The target, UPF0225 protein DVK44_30620 from Actinomycetes (possibly a single domain of it): MARRTSRTARTRTSARSAPGTAALTPTPPTAPAGPCPCGRGEPYGACCGRFHTGAAAAPTPELLMRSRYSAFALLDAPYLLRTWAPATRPARLDLDPGTRWTGLEILETTGGSAFHPAGTVTFRARFREGGRDGELLERSRFERYGGAWVYVDGTFPE

The starting design, a 66-residue minibinder: MERLLRLLRNFWRWQGLNARRSEREFRRFARERGLSGEEALREFAREKQPRLEEQYEAIIRRLRRQ

The predicted pose of the binder on its target:
Amino acid sequence: MARRTSRTARTRTSARSAPGTAALTPTPPTAPAGPCPCGRGEPYGACCGRFHTGAAAAPTPELLMRSRYSAFALLDAPYLLRTWAPATRPARLDLDPGTRWTGLEILETTGGSAFHPAGTVTFRARFREGGRDGELLERSRFERYGGAWVYVDGTFPE
Amino acid sequence: MERLLRLLRNFWRWQGLNARRSEREFRRFARERGLSGEEALREFAREKQPRLEEQYEAIIRRLRRQ
């Protein structure tokens, strides 16, 4: 049901668009008005969309991790790449549109304040794929690069 | 082998890779060399994805703790 028409939607990879069956209802919700995939309960445009459009940089590792989760859910490979530390950034991504991300839970954060050069976020992400539910658990590492937080890599939490 | 593949699929998903395609590549690699389990993964990492060797070792360590 929720489809977004961003004011700039035609040019970008904001996920869901198209008139289709949504046309039987009033103009479908734009990507900015629909719920943010990260699960904070805010509309996408006021939440992770701020970071995806470049209107702001994520100010903490937690918010960056949430924005990257939303980017996975929306297949926004450019955002994932530009928020990846250069030393660990893959040359390209191969995101699977058959993976539907269905939930995110932040379990722990360390470091990441204004005076820390690094931080971690431990999280559980849930997904549905091929008719089955699954989840992954990771402690992601983040560091500052050029004044902004970027993703480095992850490990399994204990 | 199933626990290993489950961990690998999740790793590939979060690395921004297609998990099903990556699994097919890994299984083919393992089959062609007559390797399995941790041995196959170490060789796969060394030959095909050297940038990810440390992360693959972390998966092996996680597998052993279970």

The site centred on a pocket lined by the target's Met65, Tyr69, Phe72, Trp101, Phe123 and Leu136. Trp14, on the binder's first helix, sat in it and hydrogen-bonded to target Glu138. The following binder loop ran along target Asp94 and Asp96, a later loop reached Thr88 and Arg89, and the first and fourth helices met target Phe156. The structures and binding effects described here are all computational predictions, and none was measured.

## Step 1: Gln55Glu/Ile59Tyr

Gln55Glu/Ile59Tyr, in the fourth helix, was expected to reduce affinity sharply. Tyr59 rested on target Phe156, as isoleucine had. Gln55 had only grazed target Asp153 and Gly154, whereas Glu55 put a negative charge beside the aspartate. Repulsion or the bulkier ring may have been responsible. Although binder Gln15 gained a hydrogen bond to target Tyr151, the starting design was retained.

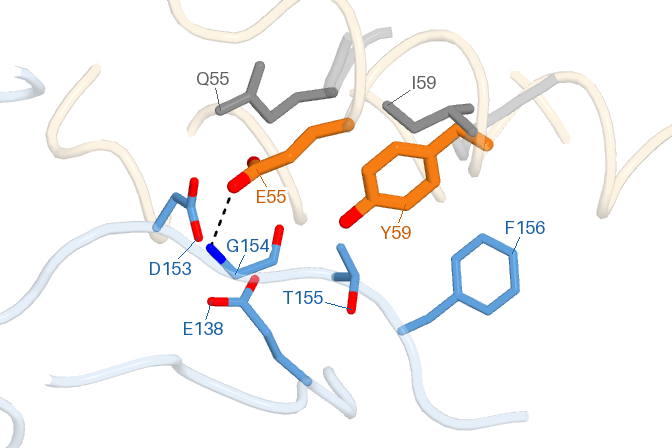
Gln55Glu/Ile59Tyr near Asp153, Gly154 and Phe156, with old side chains in gray, new ones in orange and target residues in blue. Here and below, any dashes link polar atoms that lie close in one sampled model; the text follows the consensus of the predictions, so the two can differ.

## Step 2: Asn10Leu/Arg13Ile

With Asn10Leu/Arg13Ile in its first helix, the design was predicted to bind much more weakly. Asn10 had hydrogen-bonded to the backbone of target Glu135, while Arg13 had lain across target Trp101 and Phe127 and formed a salt bridge with Glu129. The hydrophobic replacements still touched this surface but could make neither polar interaction, a plausible reason for the loss. Binder Leu7 also left target Phe156. The pair was discarded.

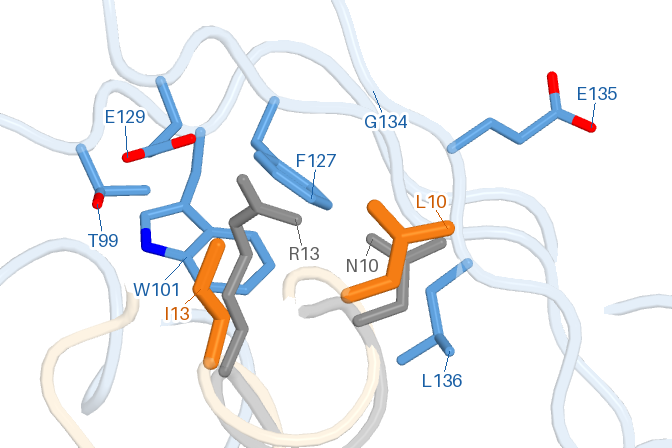
Asn10Leu/Arg13Ile with target Trp101, Phe127, Glu129 and Glu135.

## Step 3: Asn18Ser/Arg62Glu

Asn18Ser/Arg62Glu was expected to enhance affinity and gave the best design so far. In the loop after the first helix, Ser18 preserved the backbone hydrogen bond with target Asp94 and added a hydrogen bond to Asp96. In the fourth helix, Glu62 leaned on target Phe156, as arginine had. Both changes were carried forward, though this step alone could not divide the credit.

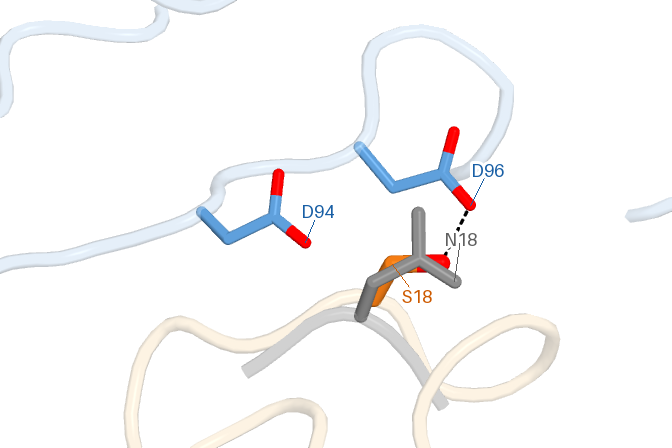
Asn18Ser with target Asp94 and Asp96.

## Step 4: Ser22Asn

Ser22Asn was predicted to be very harmful and was dropped. Neither residue at this second-helix position made lasting contact with the target, yet the binder moved. Its Asn10 lost target Glu135 and Leu136, its Leu7 lost Phe156, and its Arg6 approached target Glu129 and the positively charged Arg132. The effect appeared indirect, perhaps arising from the way the binder's own segments fitted together.

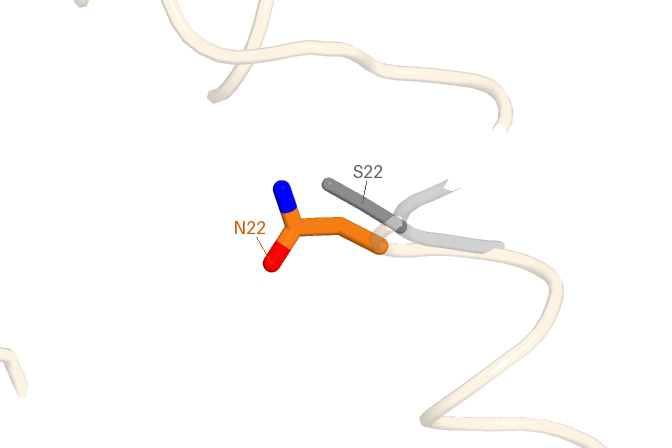
Ser22Asn, with the old binder laid onto the new pose and no target residue near enough to draw.

## Step 5: Glu54Arg

Glu54Arg was expected to leave affinity about the same. In the fourth helix, Glu54 had lacked a consistent partner. Arg54 formed a salt bridge with target Asp153 but also came near target Arg141, so attraction and repulsion may have cancelled. The change was not adopted.

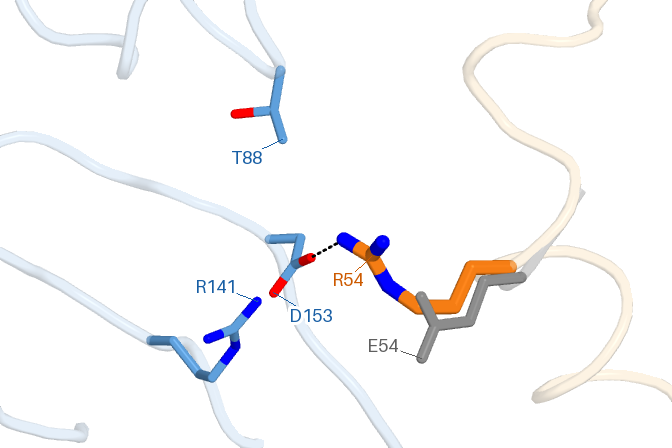
Glu54Arg with target Thr88, Arg141 and Asp153.

## Step 6: Leu17Ile

The Leu17Ile variant was expected to be a far weaker binder. Leu17 had merely brushed target Asp94, and Ile17 found no regular contact. However, the binder shifted, breaking the hydrogen bonds from its Asn10 to target Glu135 and from its Ser18 to target Asp94. Isoleucine branches closer to the backbone than leucine and may have disturbed the loop's shape. Leucine stayed.

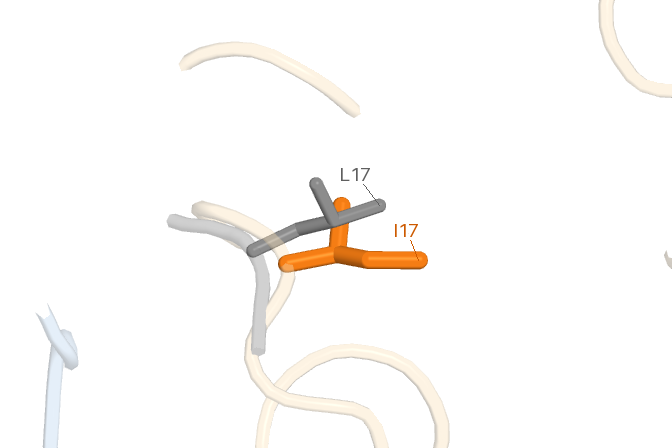
Leu17Ile, with the old binder superimposed on the new pose and no target residue within drawing range.

## Step 7: Ser18Asn

The reversion Ser18Asn was predicted to be harmless, with no clear gain either. Asn18 kept the backbone bond with target Asp94 and still touched Asp96, without hydrogen-bonding to it. That bond therefore seemed to matter little, which pointed to Arg62Glu as the likelier source of the gain in step 3, although the contacts at position 62 did not show why. Ser18 remained in the best design so far.

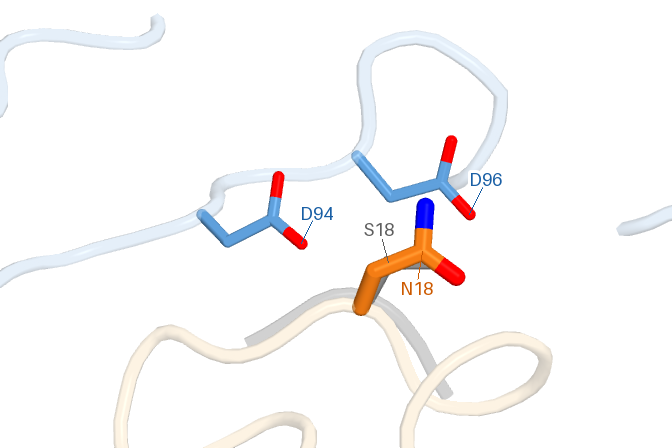
Ser18Asn with target Asp94 and Asp96.

## Step 8: Asn10Trp

A large drop in affinity was expected from Asn10Trp, and it was rejected. The variant could not be placed reliably on the target, so its contacts were unknown. Asparagine had fitted against target Leu136 while bonding to the Glu135 backbone, and a large indole probably could not reproduce that close polar fit.

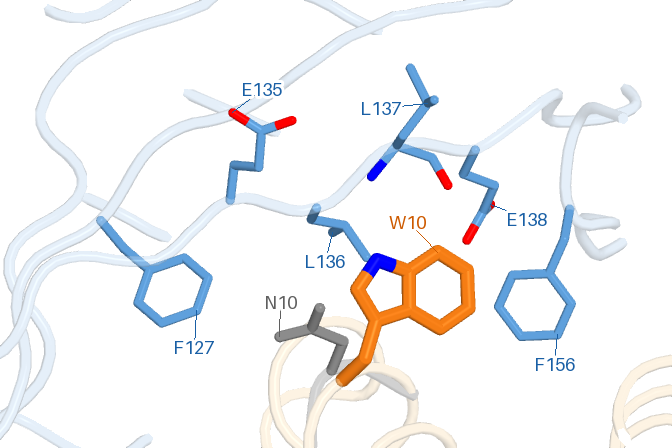
Asn10Trp with target Phe127, Glu135 and Leu136.

## Step 9: Arg13Tyr

Arg13Tyr was predicted to weaken binding greatly, and no dependable arrangement of the complex emerged. An aromatic ring might seem suited to target Trp101 and Phe127, but arginine had covered those rings while also pairing with target Glu129. Tyrosine, like isoleucine earlier, lacked the positive charge, which may explain the result. Arg13 was kept.

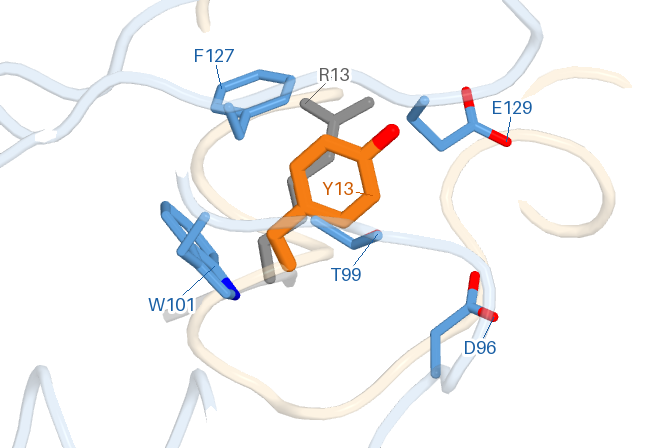
Arg13Tyr with target Trp101, Phe127 and Glu129.

## Step 10: Ala58Leu

The design carrying Ala58Leu was predicted to bind far more weakly and was set aside. Ala58, in the fourth helix, had just reached target Phe156. Leu58 contacted target Leu137 instead, with the binder in a different orientation. The original arrangement may have had no room for the larger side chain.

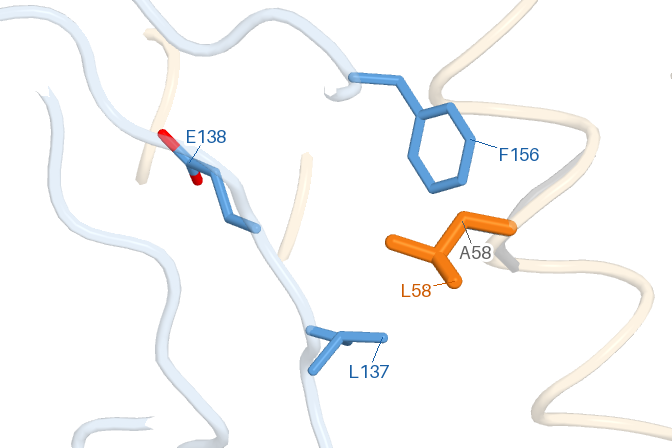
Ala58Leu with target Leu137, Glu138 and Phe156, the old binder laid onto the new pose.

## Step 11: Gly16Ile/Arg21Asn

Gly16Ile/Arg21Asn was expected to reduce affinity severely, and the binder's placement became uncertain. In the loop, Gly16 had formed a backbone hydrogen bond with target Asp94, while Arg21 reached from the second helix to form a salt bridge with the same residue. Isoleucine restricts the backbone far more than glycine, and asparagine has no charge. Either change could have done the damage, and neither was kept.

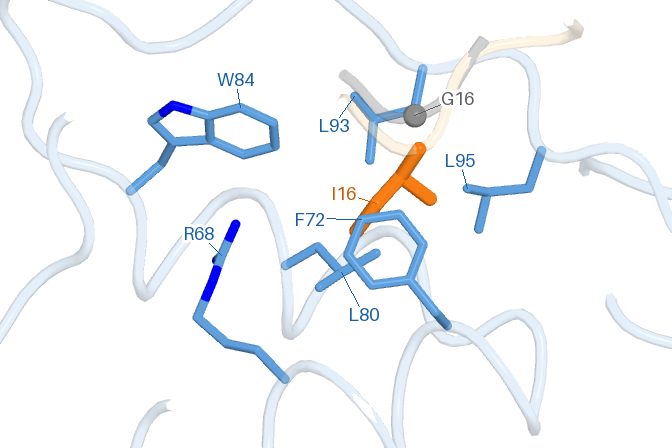
Gly16Ile with target Phe72, Trp84, Leu93 and Leu95, the variant laid onto the earlier design's pose.

## Step 12: Arg51Glu

The charge reversal Arg51Glu was predicted to be strongly harmful. In the best design so far, this loop arginine had hydrogen-bonded to the backbone of target Ala87, whereas Glu51 made no persistent contact. Arginine can donate hydrogen bonds to backbone carbonyls and a carboxylate cannot, which probably contributed. Arginine was retained.

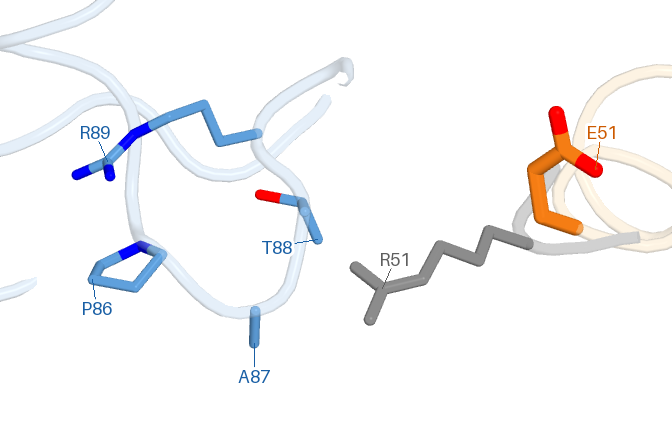
Arg51Glu with target Pro86, Ala87, Thr88 and Arg89.

## Step 13: Asn10His/Arg21Glu

Asn10His/Arg21Glu was expected to give a much weaker binder, and the modelled complex was too uncertain to interpret. Histidine replaced the amide that had bonded to target Glu135, and glutamate gave a former salt-bridge partner of target Asp94 a negative charge. Both were plausible liabilities, but their effects could not be separated. The pair was dropped.

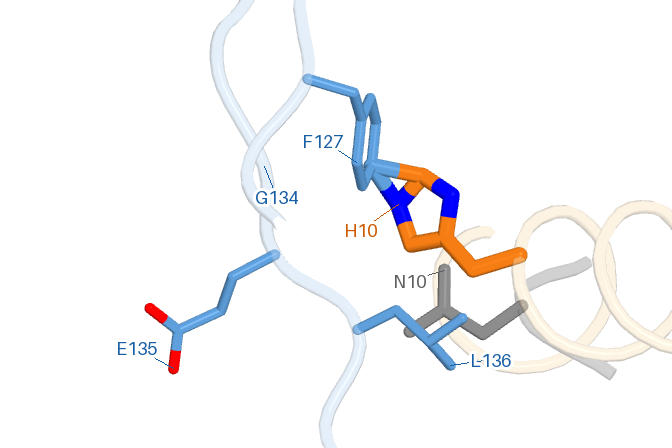
Asn10His with target Phe127, Gly134, Glu135 and Leu136.

## Step 14: Leu52Gln

With Leu52Gln, the design was predicted to bind more tightly and became the best design so far. Leucine at this loop position had not engaged the target consistently, but glutamine's amide hydrogen-bonded to the backbone of target Thr88. Elsewhere, binder Gly16 gained a backbone bond with target Leu95, and binder Gln55 settled against target Asp153. The new polar anchor may have helped seat both loops.

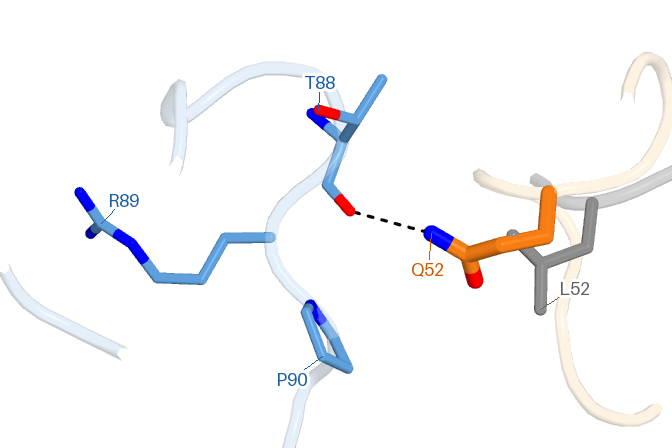
Leu52Gln with target Thr88, Arg89 and Pro90.

## Step 15: Glu54Arg

Glu54Arg, now alongside Gln52, was predicted to be roughly neutral. Glu54 lay near target Asp153 in this design, so exchanging repulsion for a salt bridge looked favorable. Yet Arg54 again neighboured target Arg141, and binder Ser18 lost its hydrogen bond to target Asp96. This patch of mixed charge apparently preferred neither sign, and Glu54 stayed.

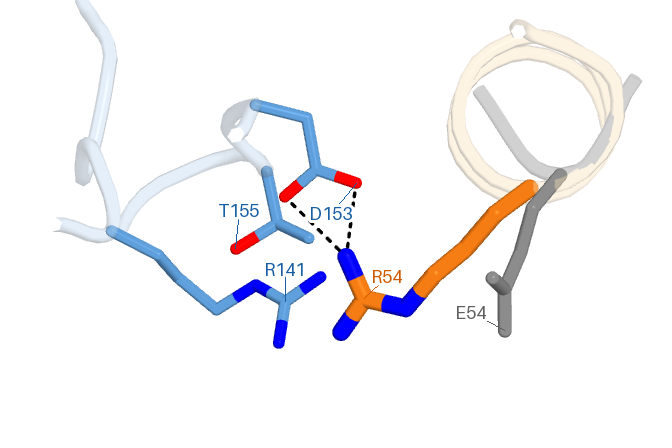
Glu54Arg with target Arg141, Asp153 and Thr155.

## Step 16: Gln55Met

Gln55Met was expected to lower affinity substantially and was not kept. Gln55 had rested against target Asp153, and methionine touched both that residue and Gly154, so the contacts did not explain the loss. One possibility, also consistent with step 1, was that this spot suited a polar but uncharged side chain.

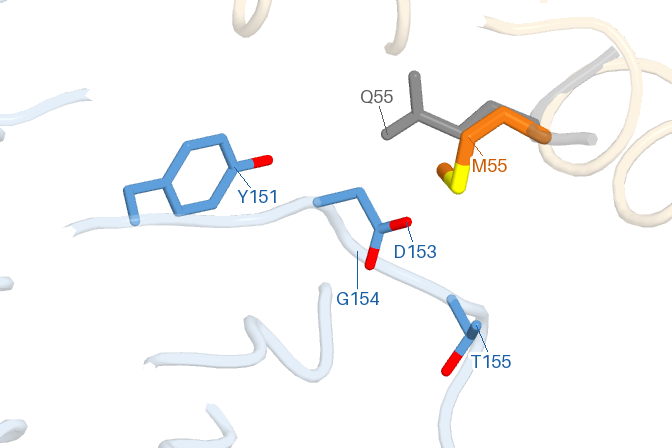
Gln55Met with target Tyr151, Asp153 and Gly154.

## Step 17: Arg13Phe/Ser18Tyr

Arg13Phe/Ser18Tyr was predicted to be highly harmful and left the binder without a trustworthy position on the target. Phenylalanine could not preserve the salt bridge to target Glu129, and tyrosine added bulk where serine had fitted against target Asp96. Step 9 suggested that losing Arg13 might have been enough, but the share of Tyr18 remained unknown. Both changes were rejected.

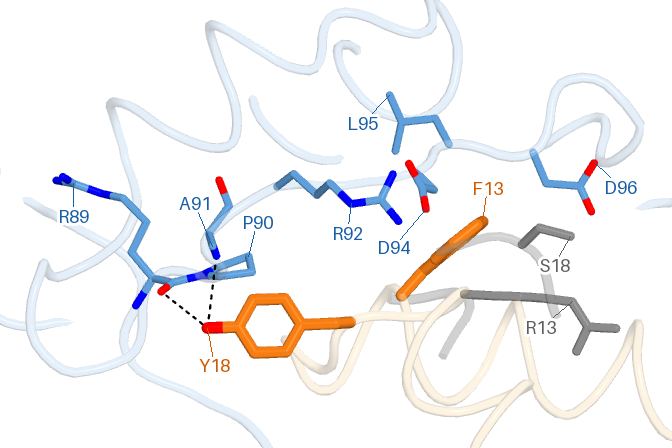
Arg13Phe/Ser18Tyr with target Arg92, Asp94, Leu95 and Asp96.

## The resulting design and its site

The best design overall carried Asn18Ser/Leu52Gln/Arg62Glu. It was expected to be a stronger binder than the starting design, and its interface was predicted with confidence.

Its sequence: MERLLRLLRNFWRWQGLSARRSEREFRRFARERGLSGEEALREFAREKQPRQEEQYEAIIRELRRQ

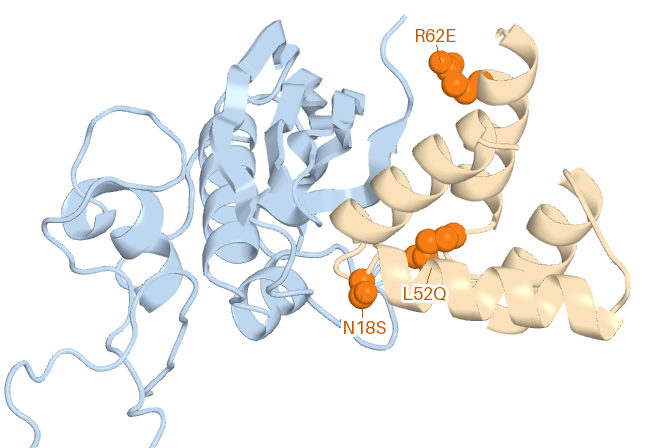
The whole final complex, with the target in pale blue, the binder in pale orange and side chains that differ from the start as orange spheres.

The predictions favored a hydrophobic centre surrounded by well-placed polar groups. Binder Trp14 filled the pocket, while Leu7, Ile59 and Glu62 gathered around target Phe156. Trp14 and Leu7 were never changed, so their importance rested on the modelled structure alone. Beside the pocket, the preferred binder residues were a small amide at position 10, for the backbone of target Glu135, and arginine at 13, for target Trp101, Phe127 and Glu129.

Along target Asp94 to Asp96, the favored binder had glycine at 16, leucine at 17, serine or asparagine at 18 and arginine at 21, though positions 16 and 21 were changed only in pairs. The target backbone from Ala87 to Arg89 was best served by hydrogen-bond donors, binder Arg51 and Gln52. Near target Asp153, binder position 55 favored a neutral amide, while 54 accepted either charge.

The predictions argued against hydrophobic or aromatic replacements at binder positions 10 and 13, a negative charge at 51, methionine at 55 and added bulk at 58. They also called for care at 17 and 22, where modest changes to residues with little or no target contact displaced the binder and greatly reduced its expected affinity.